A phenylalanine on a loop marks this site on the target, the ferredoxin subunit of a non-heme iron oxygenase from Alphaproteobacteria. The binder is a helical miniprotein of 67 residues. All structures and outcomes here come from a structural model, so they are plausible predictions that no experiment has checked.

Target: MALTGNWVRVAAIDEIAAGSALGVTVGDLNLAIYHLDDGRVFCTDNICTHAFALLTDGWMEGTTIECPLHAGQFDVCTGKGLGAPIEEDLKSFPVRVEGGEIMVEIAN

Starting binder: SRRERVYEELERDGGFGEADYEDFLRRTRRRLRRKYGDEYSDREYERMAQRMWEEVKRKVADLLLAQ

Co-folded model of the target and the binder:
């Protein structure tokens, strides 16, 4: 599985049960990898934009991840904040699943 | 110590105060009970939520110390 540019292998899809998320570190980045019940995979920053907490310590339901501290919610597909107390969206990263491996594109 | 100062700041200004704790416990026990039903007692759910609070706080402190 050869990729050119800034694609990084972060996990095997089988490491993340459907309906679950996994936190990974890539260099200085703390990333959240979401494996949805319908098989889709997404990636965002793992640090909540409202409070300094890891989203993968929280609760995922459908396409919504809820931060463990103040129940701030985000759409995992886009990183968009879904209301108070969230005022800033998460950075979202492109994802490909190739041969059972999850690849994330890291910006320059 | 630097770790001690980070914990003090988290508890004062970083979202880990007493009101945050009570809200966290309430929400976390509700989520755990939804997931596990009657498999655990109310006291066990309370203890589980308390452990999760400490673990969440420890991870946040570790992230701050790594900067």
């Amino acid at each position: 599985m050869a990729l050119t540019g800034n694609w990084v292998r972060v996990a095997a899809i089988d490491e993340i049960a459907a309906g679950s998320a996994l936190g990974v570190t890539v260099g200085d980045l703390n990333l959240a990898i979401y494996h949805l019940d319908d098989g889709r995979v997404f990636c965002t920053d793992n640090i909540c934009t409202h409070a300094f907490a890891l989203l993968t310590d929280g609760w995922m339901e459908g396409t919504t991840i809820e931060c463990p501290l103040h129940a701030g919610q985000f759409d995992v597909c886009t990183g968009k904040g879904l209301g108070a107390p969230i005022e800033e969206d998460l950075k979202s990263f492109p994802v490909r699943v190739e041969g059972g491996e999850i690849m994330v594109e890291i910006a320059n | 110590s630097r770790r001690e100062r980070v914990y003090e700041e988290l508890e004062r200004d970083g979202g880990f105060g007493e009101a945050d704790y009570e809200d966290f416990l309430r929400r976390t026990r509700r989520r755990l009970r939804r997931k596990y039903g009657d498999e655990y007692s109310d006291r066990e759910y309370e203890r589980m939520a308390q452990r999760m609070w400490e673990e969440v706080k420890r991870k946040v402190a570790d992230l701050l110390l790594a900067q």

That phenylalanine, target F52, meets V60, L63 and L64 of the binder's third helix. The binder's second helix faces target W59, E61, E66 and the loop from P68 to H70. The starting design is the first running best.

## F16→W/F24→Y

With F16→W/F24→Y, predicted affinity increases. In the binder's loop, F16 only rests against target L69, whereas W16 also reaches target A53 and hydrogen-bonds to the backbone of F52. Position 24, in the second helix, lies against target P68 with either ring. The new bond is a plausible cause, though the mutations are not tested separately. Both carry forward.

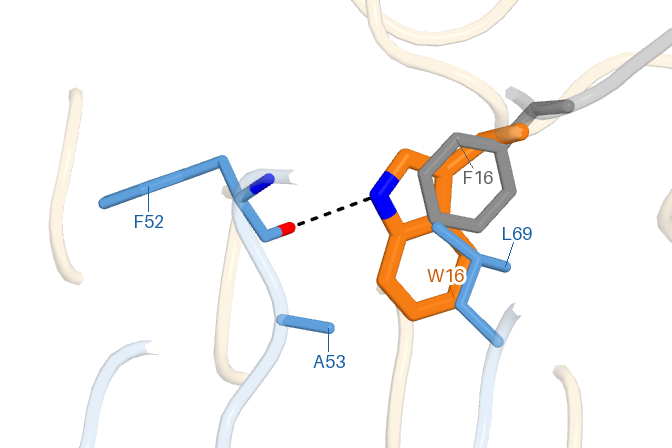
F16→W beside target F52, A53 and L69, with the old side chain gray, the new one orange and target residues blue. Throughout, dashed lines are the polar contacts of just the one model drawn; some don't hold up in repeat predictions, and the text doesn't count them.

## W16→Y

W16→Y is expected to help. Tyrosine gives up target A53 but keeps the L69 contact and the bond to the F52 backbone. Binder L32 and V56 regain contacts with target W59 and P68, respectively, that the previous mutant lost. The smaller ring may let the helices settle more closely. This becomes the running best.

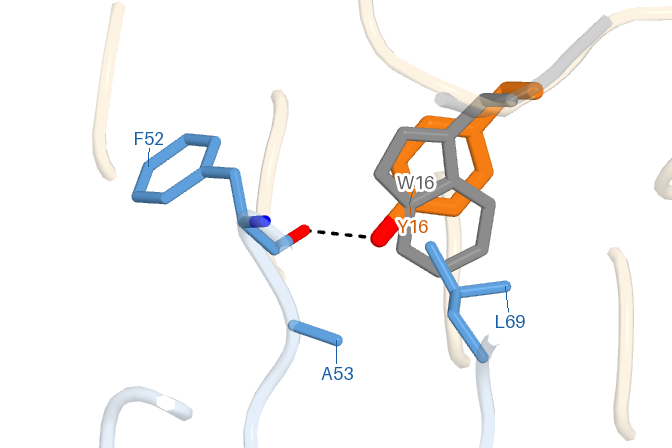
W16→Y with target F52, A53 and L69.

## R27→N/L32→Y/V60→I

Predicted affinity decreases with R27→N/L32→Y/V60→I. Binder R27 forms a salt bridge with target E66, bonds to the P68 backbone and touches A71, while the short, neutral N27 manages only a hydrogen bond to E66. Y32 stays on target W59, and I60 adds target L54. Losing arginine's reach and charge may be the main cost, but nothing isolates it. The mutant is dropped.

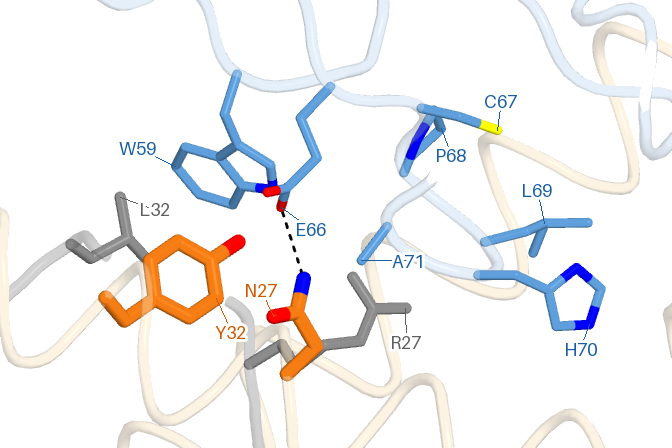
R27→N and L32→Y with target W59, E66 and P68 to A71.

## V56→Y

V56→Y is expected to hurt badly and is not kept. Binder V56, in the third helix, sits against target D57 and P68. Tyrosine touches both and adds A53, which binder V60 then loses. The ring probably crowds a space better suited to valine.

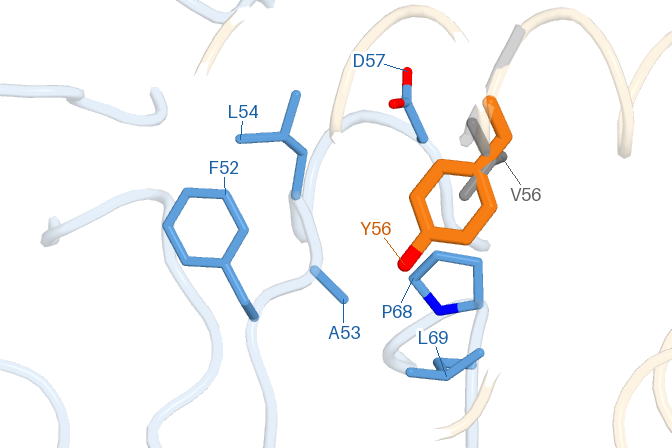
V56→Y among target F52, A53, L54, D57, P68 and L69.

## T28→Y

For T28→Y, predicted affinity decreases. Binder T28, in the second helix, only grazes target W59. Tyrosine makes full contact, but binder L32 and M52 both lose that tryptophan, suggesting that the ring displaces useful packing. Threonine stays.

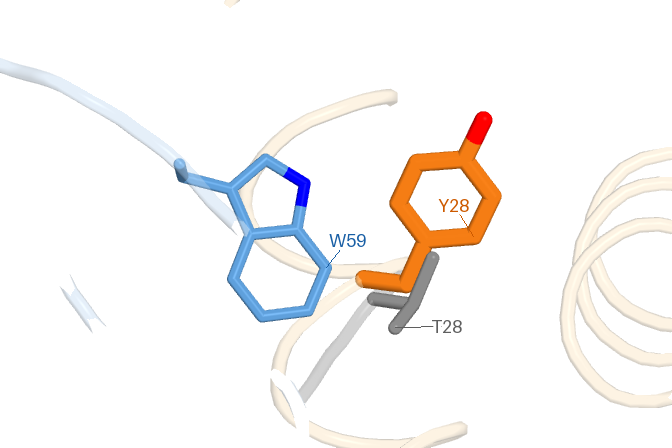
T28→Y next to target W59.

## M52→L/L63→R

M52→L/L63→R brings a large decrease in predicted affinity, and the model cannot place the binder reliably. In the running best, binder M52 touches target W59, and binder L63 lies against target F52 and L54. A charge may be unwelcome on that hydrophobic patch, though the shorter leucine at 52 could also matter. Neither is kept.

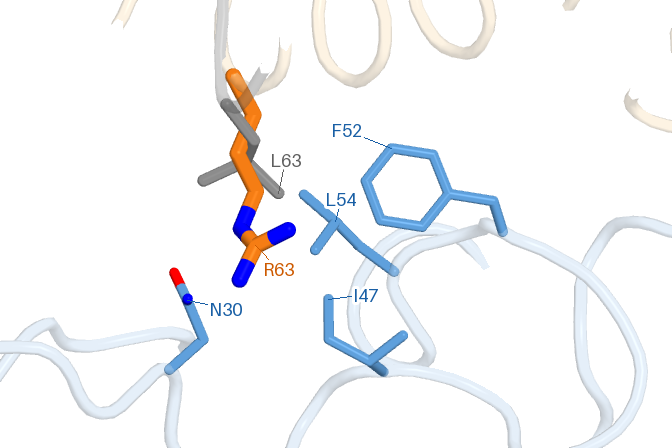
L63→R with target N30, I47, F52 and L54.

## G15→W/Y16→W/L32→Y

G15→W/Y16→W/L32→Y is expected to hurt considerably. In the binder's loop, W15 reaches target A51, where glycine only brushed L69. W16 stays on L69 but makes no bond to the F52 backbone, and Y32 leaves target W59. Tryptophan at 16 made that bond earlier, so the other mutations may be disturbing its placement. All three are discarded.

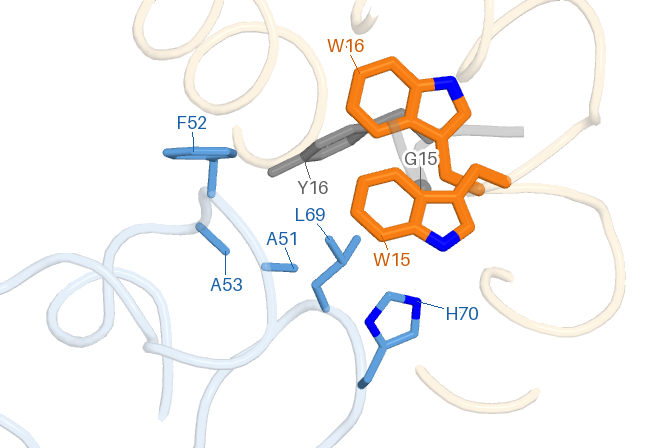
Y16→W and G15→W with target A51, F52, A53, L69 and H70.

## D20→N/Y24→Q/R31→F

Under D20→N/Y24→Q/R31→F, predicted affinity decreases sharply and no dependable pose emerges. All three lie in the binder's second helix, where D20 bonds to target H70, Y24 covers P68, and R31 lies on W59 while pairing with E61 and E66. Phenylalanine cannot form those salt bridges, but the blame cannot be divided. The running best stands.

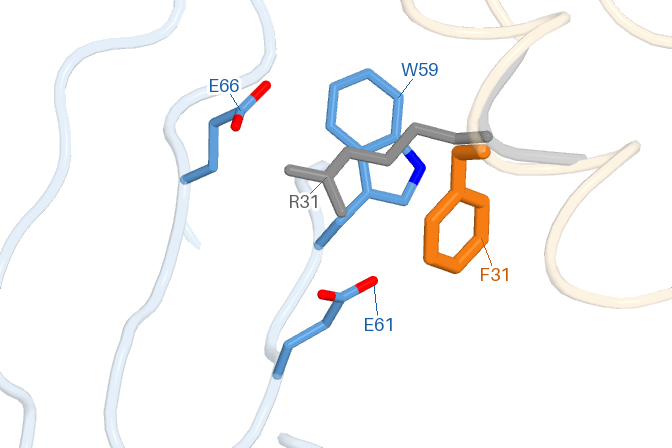
R31→F facing target W59, E61 and E66.

## Y16→F/E22→V

Y16→F/E22→V is expected to hurt a great deal. Binder F16 still touches target L69 but has no hydroxyl to bond to the F52 backbone, and binder W53 loses L69. Position 22 has no lasting target contact in either form, so the hydroxyl is the likelier explanation, although valine could weaken the helix. The pair is set aside.

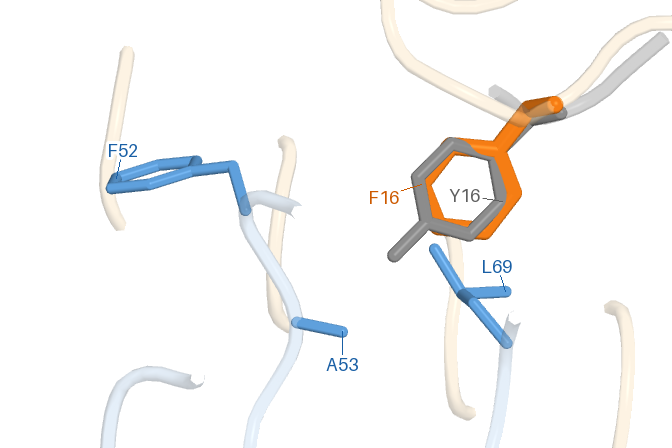
Y16→F with target F52, A53 and L69.

## R31→Y/L32→K

Predicted affinity decreases steeply with R31→Y/L32→K. Binder Y31 remains on target W59, but a hydrogen bond to E66 replaces the salt bridges to E61 and E66. Binder K32 and M52 come off W59, while Y24 and R27 move onto it. This surface seems to prefer a positive charge at 31 and a hydrophobic neighbor, though their effects are not separated. Both revert.

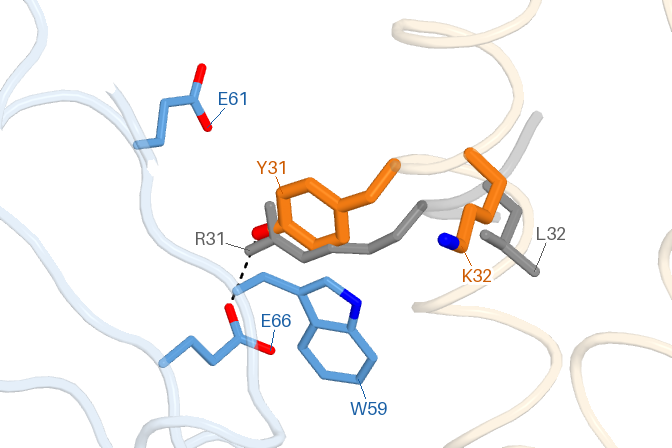
R31→Y and L32→K with target W59, E61 and E66.

## L10→K/R27→M/L64→A

L10→K/R27→M/L64→A is expected to hurt severely, leaving the binder's position uncertain. Methionine cannot reproduce binder R27's polar bonds to target E66 and the P68 backbone. The other mutations remove a leucine that touches target F52 (64) and one that skims it (10, in the first helix). Any of these could contribute, and none carries forward.

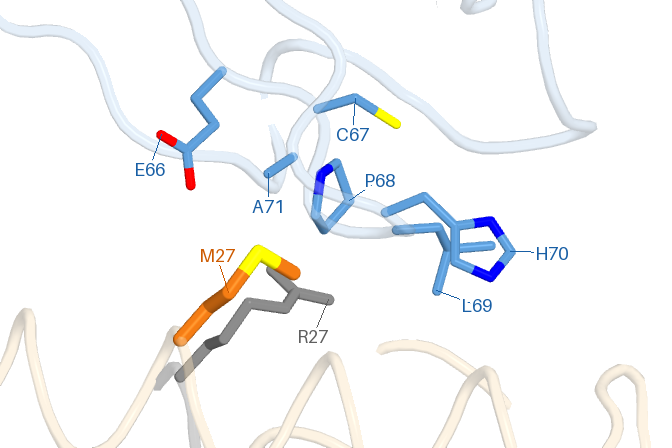
R27→M with target E66 and C67 to A71.

## Y16→Q

Y16→Q produces a large decrease in predicted affinity. Binder Q16 holds neither target L69 nor the F52 backbone, and the binder shifts on the target. Glutamine can donate hydrogen bonds, so the position apparently also needs a ring to hold the donor in place. Tyrosine stays.

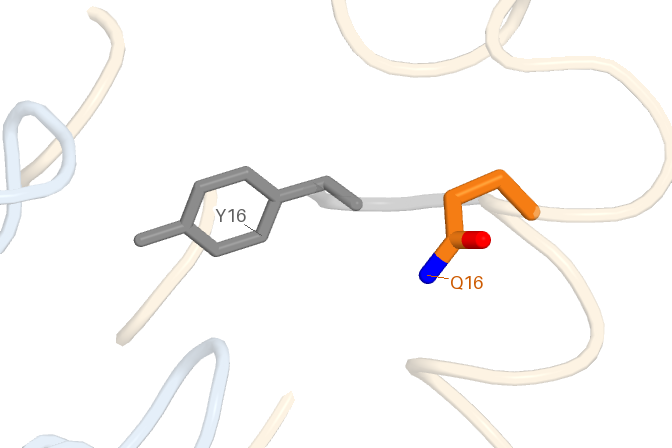
Y16→Q, with the old binder laid onto the new pose and no target residue near enough to draw.

## G14→K/R34→S/K59→R

With G14→K/R34→S/K59→R, predicted affinity increases. In the binder's loop, K14 lies against target F52 where glycine made no steady contact, and binder L10 closes onto that ring too. Binder R59 keeps lysine's contact with target L54 and salt bridge to D57. S34 gives up a salt bridge to target E61, and binder D20 loses its bond to H70. Better coverage of F52 may outweigh these losses. All three enter the running best.

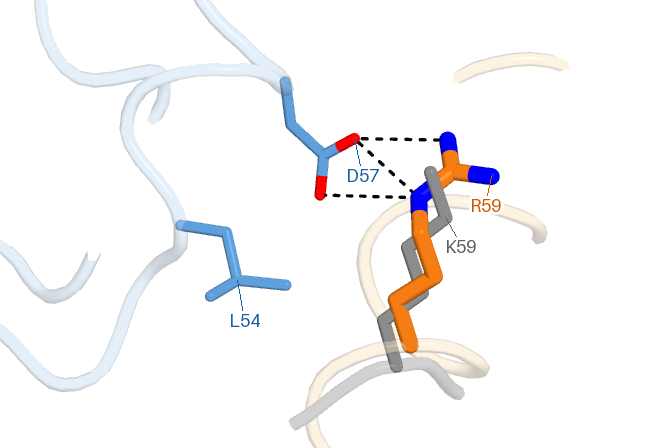
K59→R with target L54 and D57.

## K14→A

K14→A is expected to hurt. Alanine leaves target F52 and only brushes L69, and the return of binder D20's bond to target H70 does not compensate. This supports a contribution from K14, probably through its long hydrocarbon stem lying on the ring. Lysine is retained.

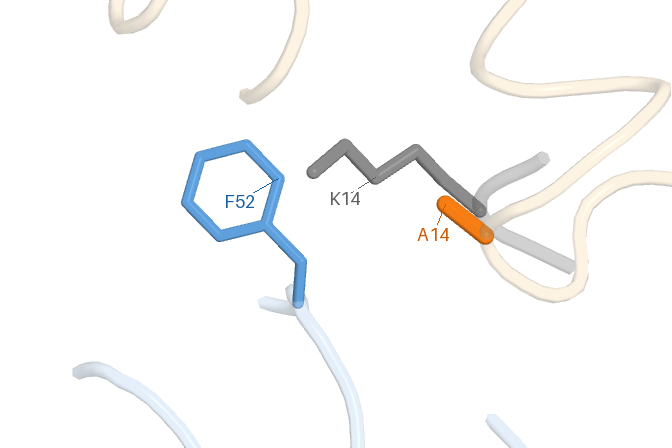
K14→A near target F52.

## Y16→H/R27→M

For Y16→H/R27→M, predicted affinity decreases greatly, and the model settles on no trustworthy pose. Binder Y16 and R27 bond to the target backbone at F52 and P68, respectively. Histidine may be too short for the first bond, and methionine's side chain cannot make the second. Neither is tested alone or kept.

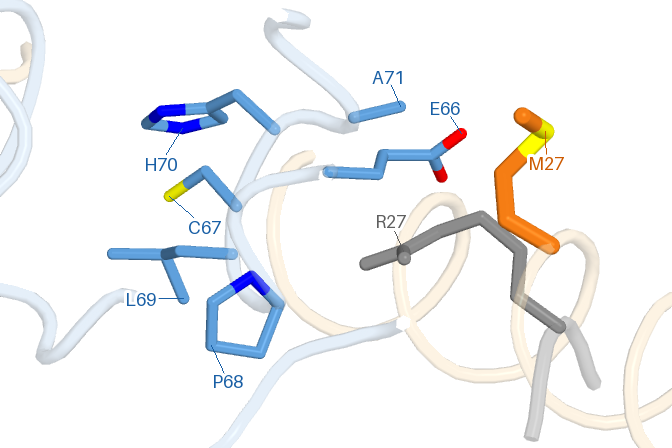
R27→M alongside target E66 and C67 to A71.

## G15→M

G15→M is expected to hurt substantially. Methionine turns a glancing contact with target L69 into a full one, but binder L10 and K14 both lose target F52, and binder V60 loses A53. The loop may need glycine's small size or flexibility to bring K14 into place. Glycine stays.

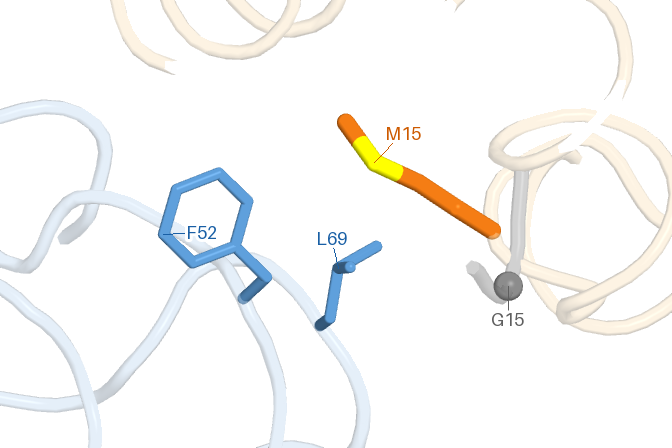
G15→M with target F52 and L69.

## What the target wants

The best design overall carries G14→K/F16→Y/F24→Y/R34→S/K59→R. Its predicted affinity is far above the start's, and its interface is modelled with confidence.

Final binder: SRRERVYEELERDKGYGEADYEDYLRRTRRRLRSKYGDEYSDREYERMAQRMWEEVKRRVADLLLAQ

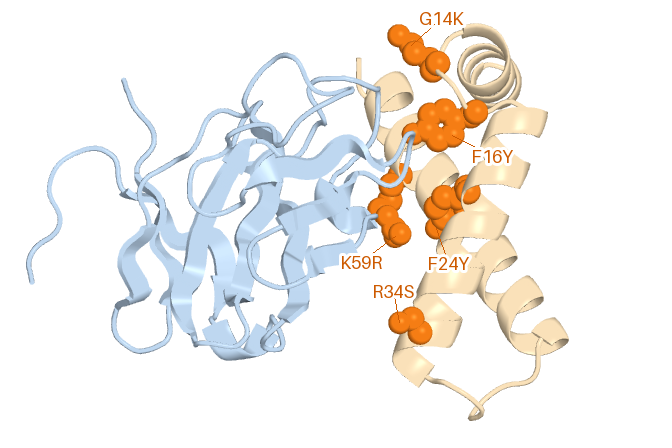
The final complex, with the target pale blue, the binder pale orange and side chains that differ from the start as orange spheres.

The predictions favor surrounding target F52 with hydrocarbon, supplied by binder L10, V60, L63, L64 and the stem of K14. At binder position 16 they favor a ring that rests on target L69 and donates a hydrogen bond to the F52 backbone, with tyrosine the best tried.

Long, positive side chains appear to suit the polar parts of the site: binder R31 for target E61 and E66, R59 for D57, and R27 for the P68 backbone. Binder L32 and M52 cover target W59, and Y24 covers P68. Support for these choices comes from combined mutants, so it is less certain.

The predictions argue against bulk at binder positions 15, 28 and 56, where new contacts come at the expense of existing ones. They also disfavor losing the ring or its donor at 16 and, more tentatively, removing the charge at 27 or 31 or adding one at 32 or 63.